Tuning an antibody against an XRE-family helix-turn-helix domain

The starting design is an antibody Fv, a heavy chain (HC) paired with a light chain (LC), set against the helix-turn-helix domain of a bacterial XRE-family transcriptional regulator. The structures, and every verdict on whether binding rises, falls or holds, are computed rather than measured.

Target: MGNTFFKEKIRRLREDKKLTMEQLAAEVNVTKSRVNMWENNGTVPRPDVLLKLARFFQVTTDDLLGNIPTTEENMRLNSIQRNLKKLTDSDLERAEAAMKLIFSDIWEEDMEKEEHGKL

Starting design: VH: QVQLQQSGSEMARPGASVKLPCKASGDDLDDVIFHWVKQRHGHGPEWIGNIDPEQGAANYAEKFKNKVTLTVDRSSRTVYMHLSRLTSEDSAVYYCTREKGQYGRLYWGQGTSLTVSS VL: DILMTQTPLSLPVSLGDQASISCRSSQNLQEGNVNNYLEWYLQRPGQSPKLLIYKASNRASGVPDRFSGSGSGTDFTLKISRVEAEDLGIYYCFQGLEIPETFGGGTKLEIK

Computed backbone of the complex, before any changes:
Amino acid sequence: MGNTFFKEKIRRLREDKKLTMEQLAAEVNVTKSRVNMWENNGTVPRPDVLLKLARFFQVTTDDLLGNIPTTEENMRLNSIQRNLKKLTDSDLERAEAAMKLIFSDIWEEDMEKEEHGKL
Amino acid sequence: QVQLQQSGSEMARPGASVKLPCKASGDDLDDVIFHWVKQRHGHGPEWIGNIDPEQGAANYAEKFKNKVTLTVDRSSRTVYMHLSRLTSEDSAVYYCTREKGQYGRLYWGQGTSLTVSS
Amino acid sequence: DILMTQTPLSLPVSLGDQASISCRSSQNLQEGNVNNYLEWYLQRPGQSPKLLIYKASNRASGVPDRFSGSGSGTDFTLKISRVEAEDLGIYYCFQGLEIPETFGGGTKLEIK
């Protein structure tokens, strides 16, 4: 059950706020020993406690759990996605058309867009 | 009312293994940590290790890492301490206790007296 | 590992006396210069340990007010203002700051 990303992340977040393990435990109503197990064993708490941690540290549960893979491929995809989100709808259409042209051998139409149009 | 129910006495031969139960009643297993303590006759207590019953994560004192394994059965609300390769040095009373909140360890089992003899 | 040293090893008293037991740790028991992770336990003959004091100075639920804990950092004291018969037994200090958690060697409170 050990999550290496979670244990390193939660320790960093706690230390950045200059909290003791007991102070963090009190904030989310758990024992100090349980916080120790988060930070040393990588034990991930049940969802309601995980949400309390996310709210307290002002991060997402995905941030706590390391849902973003550390591979170079995924970093590149995330960067591309962030920049595409800055586009207007018309510019996004132009970008989609360009990508279809460049990668025509692998491009697939959006099945969700087609379904919503029928409803 | 929290109670930690342990077996009263256990007997074993050298080289065998034993499994000591600690059954929690009167409380949920959520937000608690169980600890185990060894006390040889005429000696002070020694901390053995702890376990998170929610997910089974455990820590051990270095002295006990190759002797003890802690497990949990959530369906029976029981934490187990497994002792292996028993010797006469393992003859002792073994206590379980419970940590909840920030208030110390109020609830202790009555202890299991383990006797290892040929 | 944190070494916990208790003095005296034996403390003979008469009923009604004040008793004082000392505990010294090899390392500072404060986390973040705030809480002292020091507990006191009484073990009566044939019984499991009973929590008396947690965080150096807080009495556990059901513990009489004749028990008090004090101290900080590495030096701690348990005092019993008026010893009663049920107070006889072995007292242990305990640190819960670091794994492995450790107990002191014990102080036997006994009748003169």
């Amino acid at each position: 059950m050990g999550n290496t990303f979670f244990k390193e992340k939660i320790r960093r977040l706690r230390e950045d706020k200059k909290l003791t393990m007991e102070q963090l435990a009190a904030e989310v109503n758990v024992t100090k020993s349980r916080v120790n197990m988060w930070e040393n064993n990588g034990t991930v708490p049940r969802p309601d406690v995980l949400l309390k941690l996310a709210r307290f540290f002002q991060v997402t549960t995905d941030d706590l759990l390391g849902n973003i893979p550390t591979t170079e491929e995924n970093m590149r995809l995330n960067s591309i996605q962030r920049n595409l989100k800055k586009l207007t709808d018309s510019d996004l259409e132009r970008a989609e058309a360009a990508m279809k042209l460049i990668f025509s051998d692998i491009w697939e139409e959006d099945m969700e867009k087609e379904e919503h149009g029928k409803l | 009312q929290v109670q930690l129910q342990q077996s009263g006495s256990e007997m074993a031969r050298p080289g065998a293994s034993v499994k000591l139960p600690c059954k929690a009643s009167g409380d949920d297993l959520d937000d608690v940590i169980f600890h185990w303590v060894k006390q040889r006759h005429g000696h002070g207590p020694e901390w053995i290790g702890n376990i998170d019953p929610e997910q089974g994560a455990a820590n051990y004192a270095e002295k006990f890492k190759n002797k003890v394994t802690l497990t949990v059965d959530r369906s029976s609300r029981t934490v187990y301490m497994h002792l292996s390769r028993l010797t006469s040095e393992d003859s002792a009373v073994y206590y379980c206790t419970r940590e909840k909140g920030q208030y110390g360890r109020l609830y202790w089992g009555q202890g299991t007296s383990l006797t290892v003899s040929s | 590992d944190i070494l916990m040293t208790q003095t005296p090893l034996s403390l003979p008293v008469s009923l009604g006396d004040q008793a004082s037991i000392s505990c010294r740790s090899s390392q500072n028991l404060q986390e973040g210069n705030v809480n002292n992770y020091l507990e006191w336990y009484l073990q009566r003959p044939g019984q499991s340990p009973k929590l008396l004091i947690y965080k150096a100075s807080n009495r556990a639920s059901g513990v009489p007010d004749r028990f008090s804990g004090s101290g900080s950092g590495t030096d701690f004291t348990l005092k019993i203002s008026r010893v009663e018969a049920e107070d006889l037994g072995i007292y242990y200090c305990f640190q819960g700051l670091e794994i492995p958690e450790t107990f002191g060697g014990g102080t036997k409170l006994e009748i003169k």

Residues are numbered sequentially along each chain, not by an antibody scheme. The HC covers the target helix bearing Ser33, Arg34 and Met37, with HC Asp31, Asp52 and Glu54 forming salt bridges to target Arg34 or Arg46. The LC sits around target Glu22 and Lys32. This design is the first baseline, and each mutant is compared with the best design so far.

1. What does HC p.Gly101Ser + LC p.Glu101Asp do? HC Gly101, in CDR-H3, grazes target Thr31, while LC Glu101, in CDR-L3, grazes target Ser33. Result: The pair is predicted to weaken binding and is dropped. The serine brushes target Asn29, Val30 and Thr31, the shorter aspartate has no lasting contact, and HC Glu99 loses its hydrogen bond to the target Ser33 backbone. That loss may matter, but either substitution could be responsible.

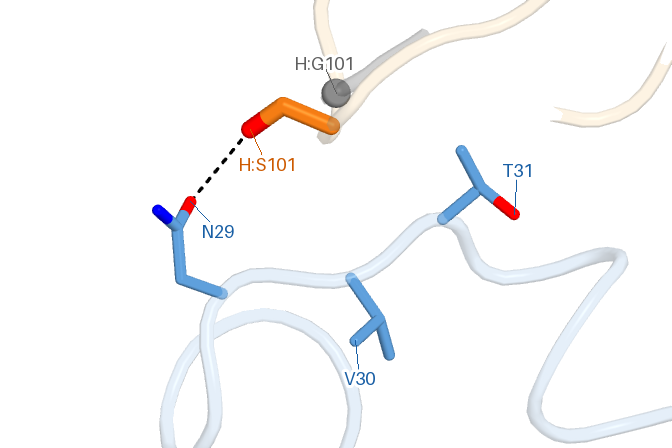
HC p.Gly101Ser near target Asn29, Val30 and Thr31, with the old side chain gray, the new one orange and target residues blue. The close-ups each come from a single predicted structure, whose polar contacts are dashed; the text goes by what most predictions agree on, which may be fewer bonds.

2. How does LC p.Tyr37Met fare? This CDR-L1 tyrosine hydrogen-bonds to target Glu22 and rests against both Glu22 and Lys32. Result: Predicted binding is stronger, and the mutant becomes the baseline. Methionine keeps only the packing against target Glu22, and LC Gly96 loses its backbone hydrogen bond to target Lys32. A flexible side chain may fit here more easily than a rigid ring, though the contacts alone do not explain the gain.

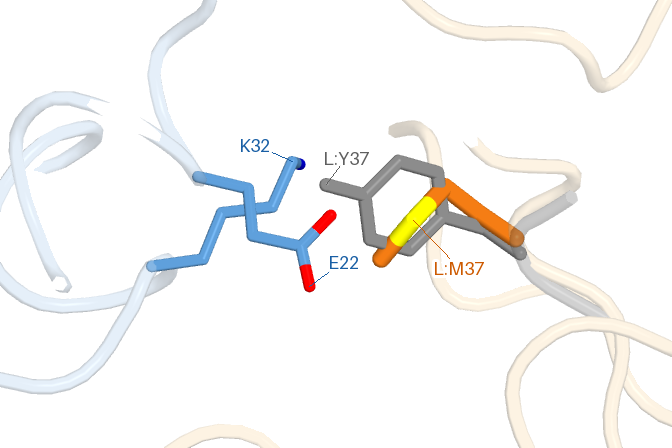
LC p.Tyr37Met with target Glu22 and Lys32.

3. What happens with HC p.Gln102Asn? The CDR-H3 glutamine hydrogen-bonds to the backbone of target Val30. Result: The prediction is about level, so the baseline stays. Asparagine, one carbon shorter, bonds to the target Lys32 backbone instead and leans on Glu22, while LC Glu31 gains contact with target Met21. Trading one backbone partner for another seems an even exchange.

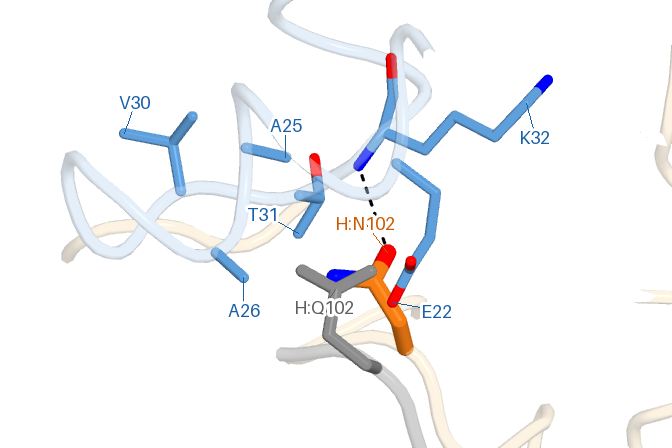
HC p.Gln102Asn with target residues including Glu22, Val30 and Lys32.

4. What is the effect of HC p.Gln55Glu? In CDR-H2, Gln55 hydrogen-bonds to the backbone of target Val44. Result: Predicted binding hardly changes, and glutamine stays. Glutamate, which lacks the amide's hydrogen donor, gives up that bond and lies against target Thr43. The bond is apparently dispensable.

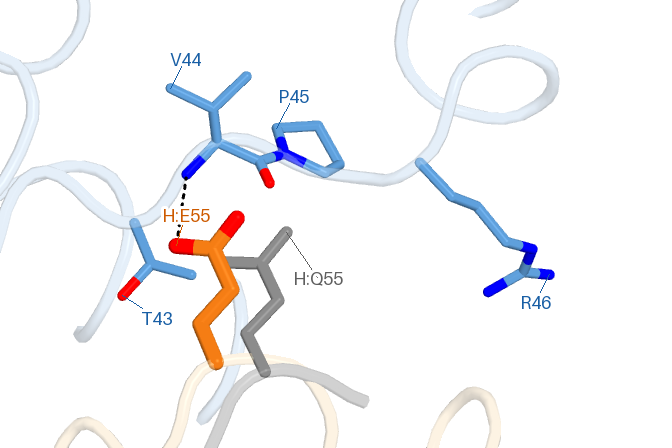
HC p.Gln55Glu beside target Thr43, Val44, Pro45 and Arg46.

5. Where does HC p.Pro53Val + LC p.Glu31Met lead? HC Pro53, in CDR-H2, makes no lasting target contact. LC Glu31, in CDR-L1, touches target Thr20 and hydrogen-bonds to the Met21 backbone, close to the like-charged Glu22. Result: This mutant comes out behind in the prediction and is set aside. Valine stays clear of the target, and methionine retains only the Thr20 contact. LC Gly96 regains its bond to target Lys32, but HC Val32 loses its backbone bond to target Arg34. The lost bonds may outweigh any relief of charge repulsion, although the two substitutions cannot be separated.

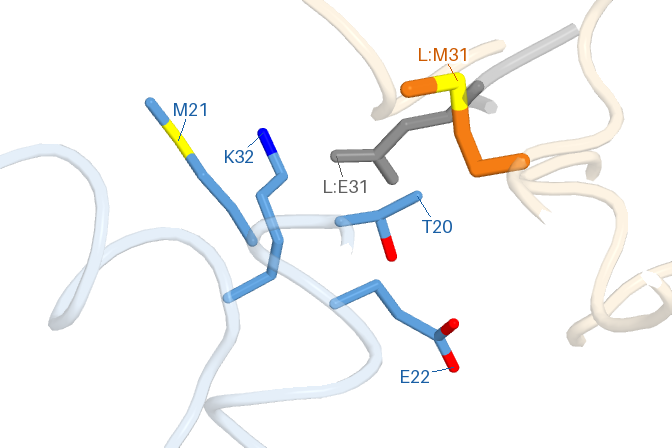
LC p.Glu31Met with target Thr20, Met21, Glu22 and Lys32.

6. What comes of LC p.Ile99Leu? This CDR-L3 isoleucine only skims target Asn36. Result: The substitution is predicted to stabilize the complex and joins the baseline. Leucine skims the same residue, and the bond from LC Gly96 to target Lys32 returns. Moving the side chain's branch away from the backbone may let the loop settle. The restored bond is an incomplete explanation, since mutant 2 comes out ahead without it.

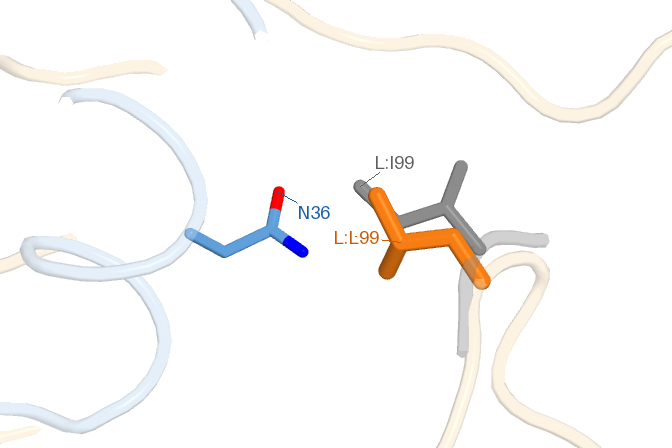
LC p.Ile99Leu next to target Asn36.

7. How does the complex respond to LC p.Glu31Tyr + p.Leu99Phe? LC Glu31 touches target Thr20 and bonds to the Met21 backbone, while LC Leu99 lightly meets target Asn36. Result: A large predicted loss rules the pair out. The model cannot place this mutant reliably, so there are no new contacts to interpret. The aromatic rings may crowd the interface, but neither can be singled out.

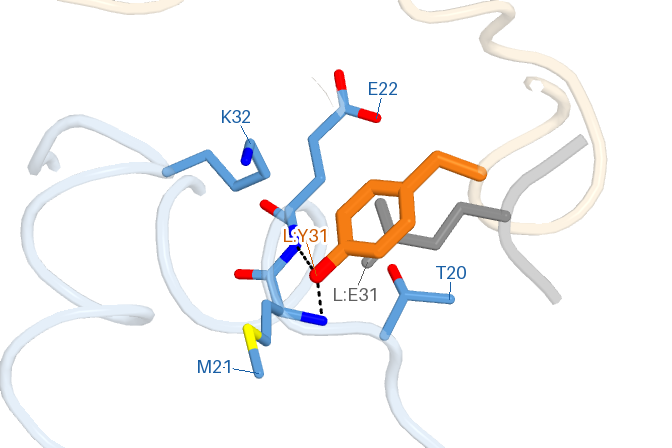
LC p.Glu31Tyr with target Thr20, Met21, Glu22 and Lys32.

8. What does HC p.Gln102Asn do now that LC Leu99 is present? Here the glutamine lies against target Glu22 and Ala26 and bonds to the Val30 backbone. Result: Predicted binding is again about the same, leaving the baseline unchanged. Asparagine bonds to the backbones of both target Val30 and Lys32 and still touches Glu22, but leaves Ala26. The added bond may simply offset the lost packing.

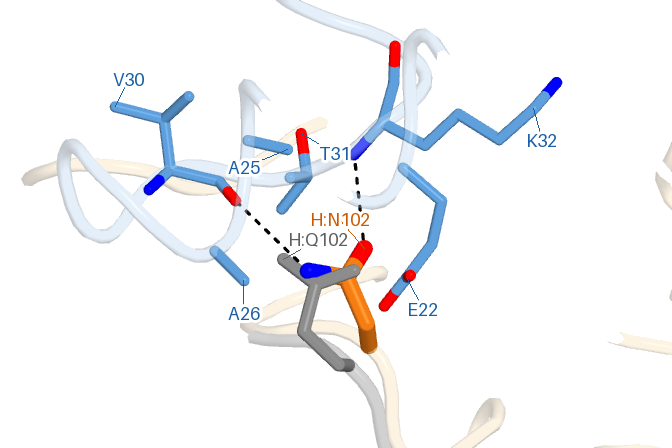
HC p.Gln102Asn with target residues including Glu22, Ala26, Val30 and Lys32.

9. What about HC p.Gln102Asn + LC p.Val34Gly? HC Gln102 has the contacts just described, and LC Val34, in CDR-L1, brushes target Gln23. Result: The pair is predicted to strengthen binding, and both substitutions enter the baseline. Asparagine bonds to the target Val30 and Lys32 backbones, glycine lightly meets target Thr20 and Gln23, and LC Glu31 gains contact with target Met21. Asparagine alone is neutral, which points to the glycine or to the combination. Glycine's backbone freedom may help CDR-L1 sit closer.

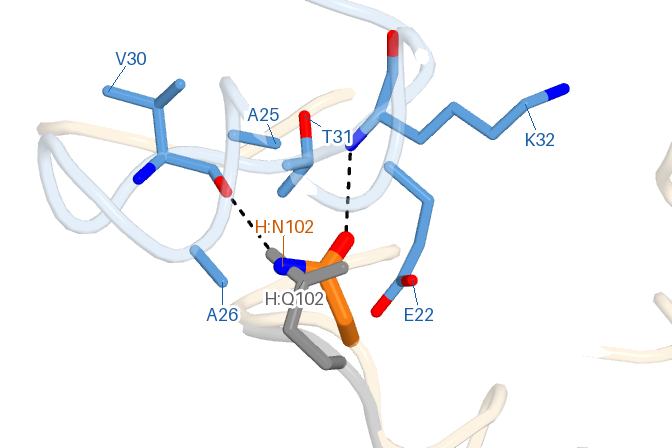
HC p.Gln102Asn with nearby target residues, among them Glu22, Val30 and Lys32.

10. How does HC p.Asn50His + p.Gln55Glu compare? In CDR-H2, Asn50 has faint contact with target Ser33 and Met37, and Gln55 bonds to the target Val44 backbone. Result: The prediction shows a near tie, and neither is kept. Histidine rests against target Met37, while glutamate loses the bond and grazes target Trp38 and Thr43 through Arg46. It forms no salt bridge with Arg46, which may be why the added charge brings nothing.

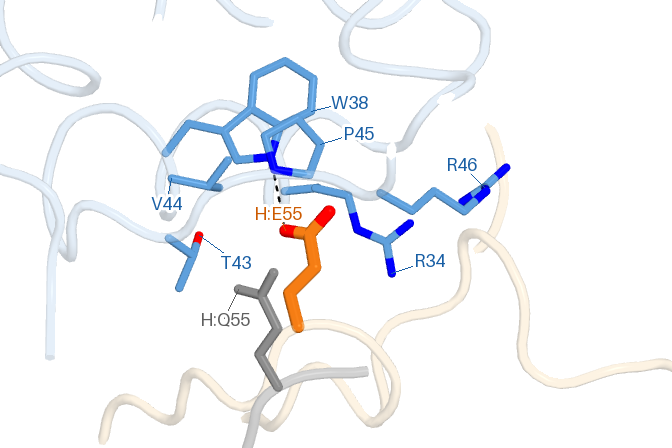
HC p.Gln55Glu with target Arg34, Trp38 and Thr43 through Arg46.

11. What follows from LC p.Gly96Ser? This CDR-L3 glycine hydrogen-bonds through its backbone to target Lys32. Result: Predicted binding holds steady, and glycine remains. Serine makes the same bond, presumably because a main-chain interaction does not depend on this small side chain.

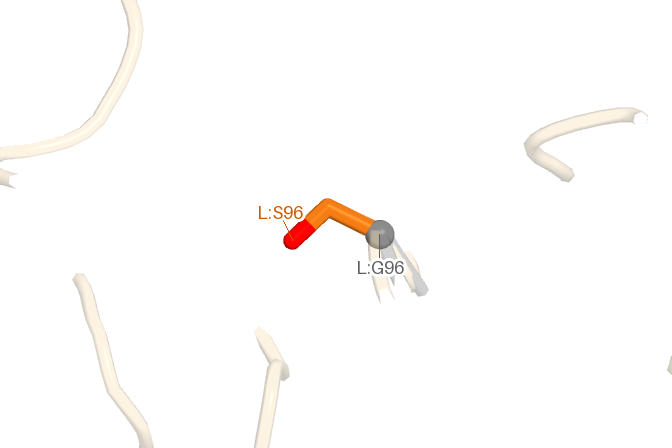
LC p.Gly96Ser, with no target residue near enough to be drawn.

12. How does HC p.Asp52Trp play out? The CDR-H2 aspartate forms a salt bridge with target Arg34 and touches Met37. Result: The substitution is predicted to destabilize the complex severely and is discarded. Tryptophan spreads across target Arg34, Met37, Trp38 and Thr43, and HC Ile33 gains contact with Arg34. But the salt bridge disappears, as do the hydrogen bonds from HC Val32 to target Arg34 and from HC Glu99 to the target Ser33 backbone. Broader packing apparently cannot replace this polar network.

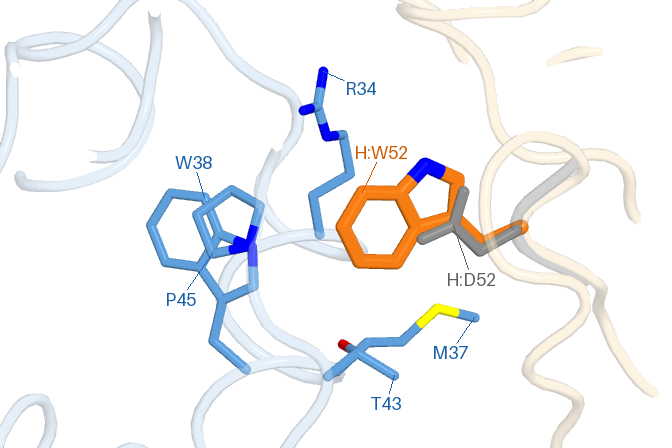
HC p.Asp52Trp among target Arg34, Met37, Trp38, Thr43 and Pro45.

13. What does HC p.Asn50His do alone? HC Asn50 only just reaches target Ser33 and Met37. Result: There is no clear predicted gain or loss, so the baseline stands. The histidine ring again settles against target Met37, suggesting that there is room for it but little to earn.

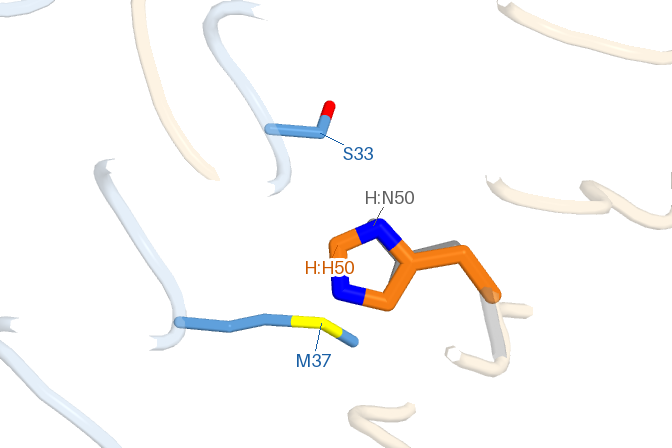
HC p.Asn50His with target Ser33 and Met37.

14. What is the effect of HC p.Gln55Glu + LC p.Gly96Thr? HC Gln55 bonds to the target Val44 backbone, and the LC Gly96 backbone bonds to target Lys32. Result: The mutant comes out roughly even in the prediction and is not adopted. Glutamate again exchanges its bond for light contact with target Thr43 through Arg46, while threonine preserves the Lys32 bond. Both positions seem tolerant of these changes.

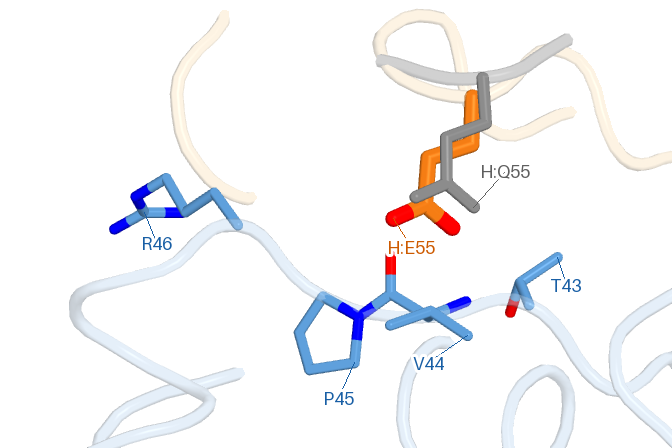
HC p.Gln55Glu alongside target Thr43, Val44, Pro45 and Arg46.

The best design is mutant 9, which carries HC p.Gln102Asn and LC p.Val34Gly + p.Tyr37Met + p.Ile99Leu. Its predicted binding is much stronger than the starting design's, and its interface is modelled with moderate confidence.

Final design: VH: QVQLQQSGSEMARPGASVKLPCKASGDDLDDVIFHWVKQRHGHGPEWIGNIDPEQGAANYAEKFKNKVTLTVDRSSRTVYMHLSRLTSEDSAVYYCTREKGNYGRLYWGQGTSLTVSS VL: DILMTQTPLSLPVSLGDQASISCRSSQNLQEGNGNNMLEWYLQRPGQSPKLLIYKASNRASGVPDRFSGSGSGTDFTLKISRVEAEDLGIYYCFQGLELPETFGGGTKLEIK

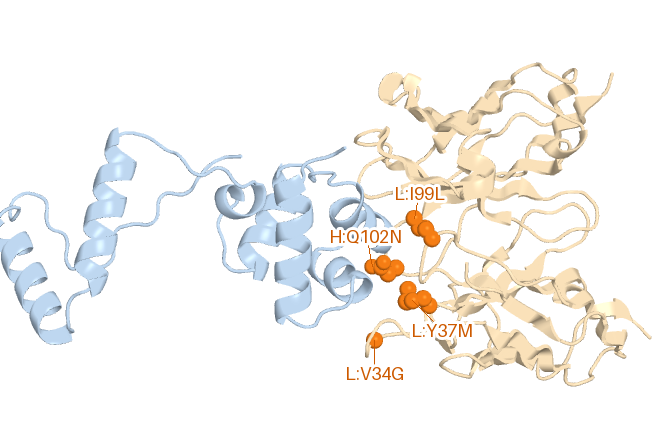
The whole final complex, with the target pale blue, the binder pale orange and side chains that differ from the start as orange spheres.

What does this target want from a binder? The predictions favor acidic HC side chains facing target Arg34 and Arg46. HC Asp52 has the most direct support, while HC Asp31 and Glu54 form salt bridges but go untested. Also untested are HC Ile33 against target Met37, HC Asn59 bonding to target Asn41, and HC Glu99 bonding to target Ser33.

Around target Glu22, the predictions favor flexible LC Met37 alongside polar LC Asn35 and positive LC Lys55, with LC Glu31 reaching the neighboring backbone. They also favor leucine at LC 99, and glycine at LC 34 together with a short amide at HC 102 that bonds to the target Val30 and Lys32 backbones. LC 96 and 97 hold target Lys32 through their main chain, and LC 96 accepts glycine, serine or threonine. HC 50 and 55 tolerate the polar swaps tried.

The clearest things to avoid are tryptophan at HC 52 and paired aromatics at LC 31 and 99, both large predicted losses. The paired changes in mutants 1 and 5 are also disfavored, and each costs hydrogen bonding to the target's Ser33–Arg34 stretch.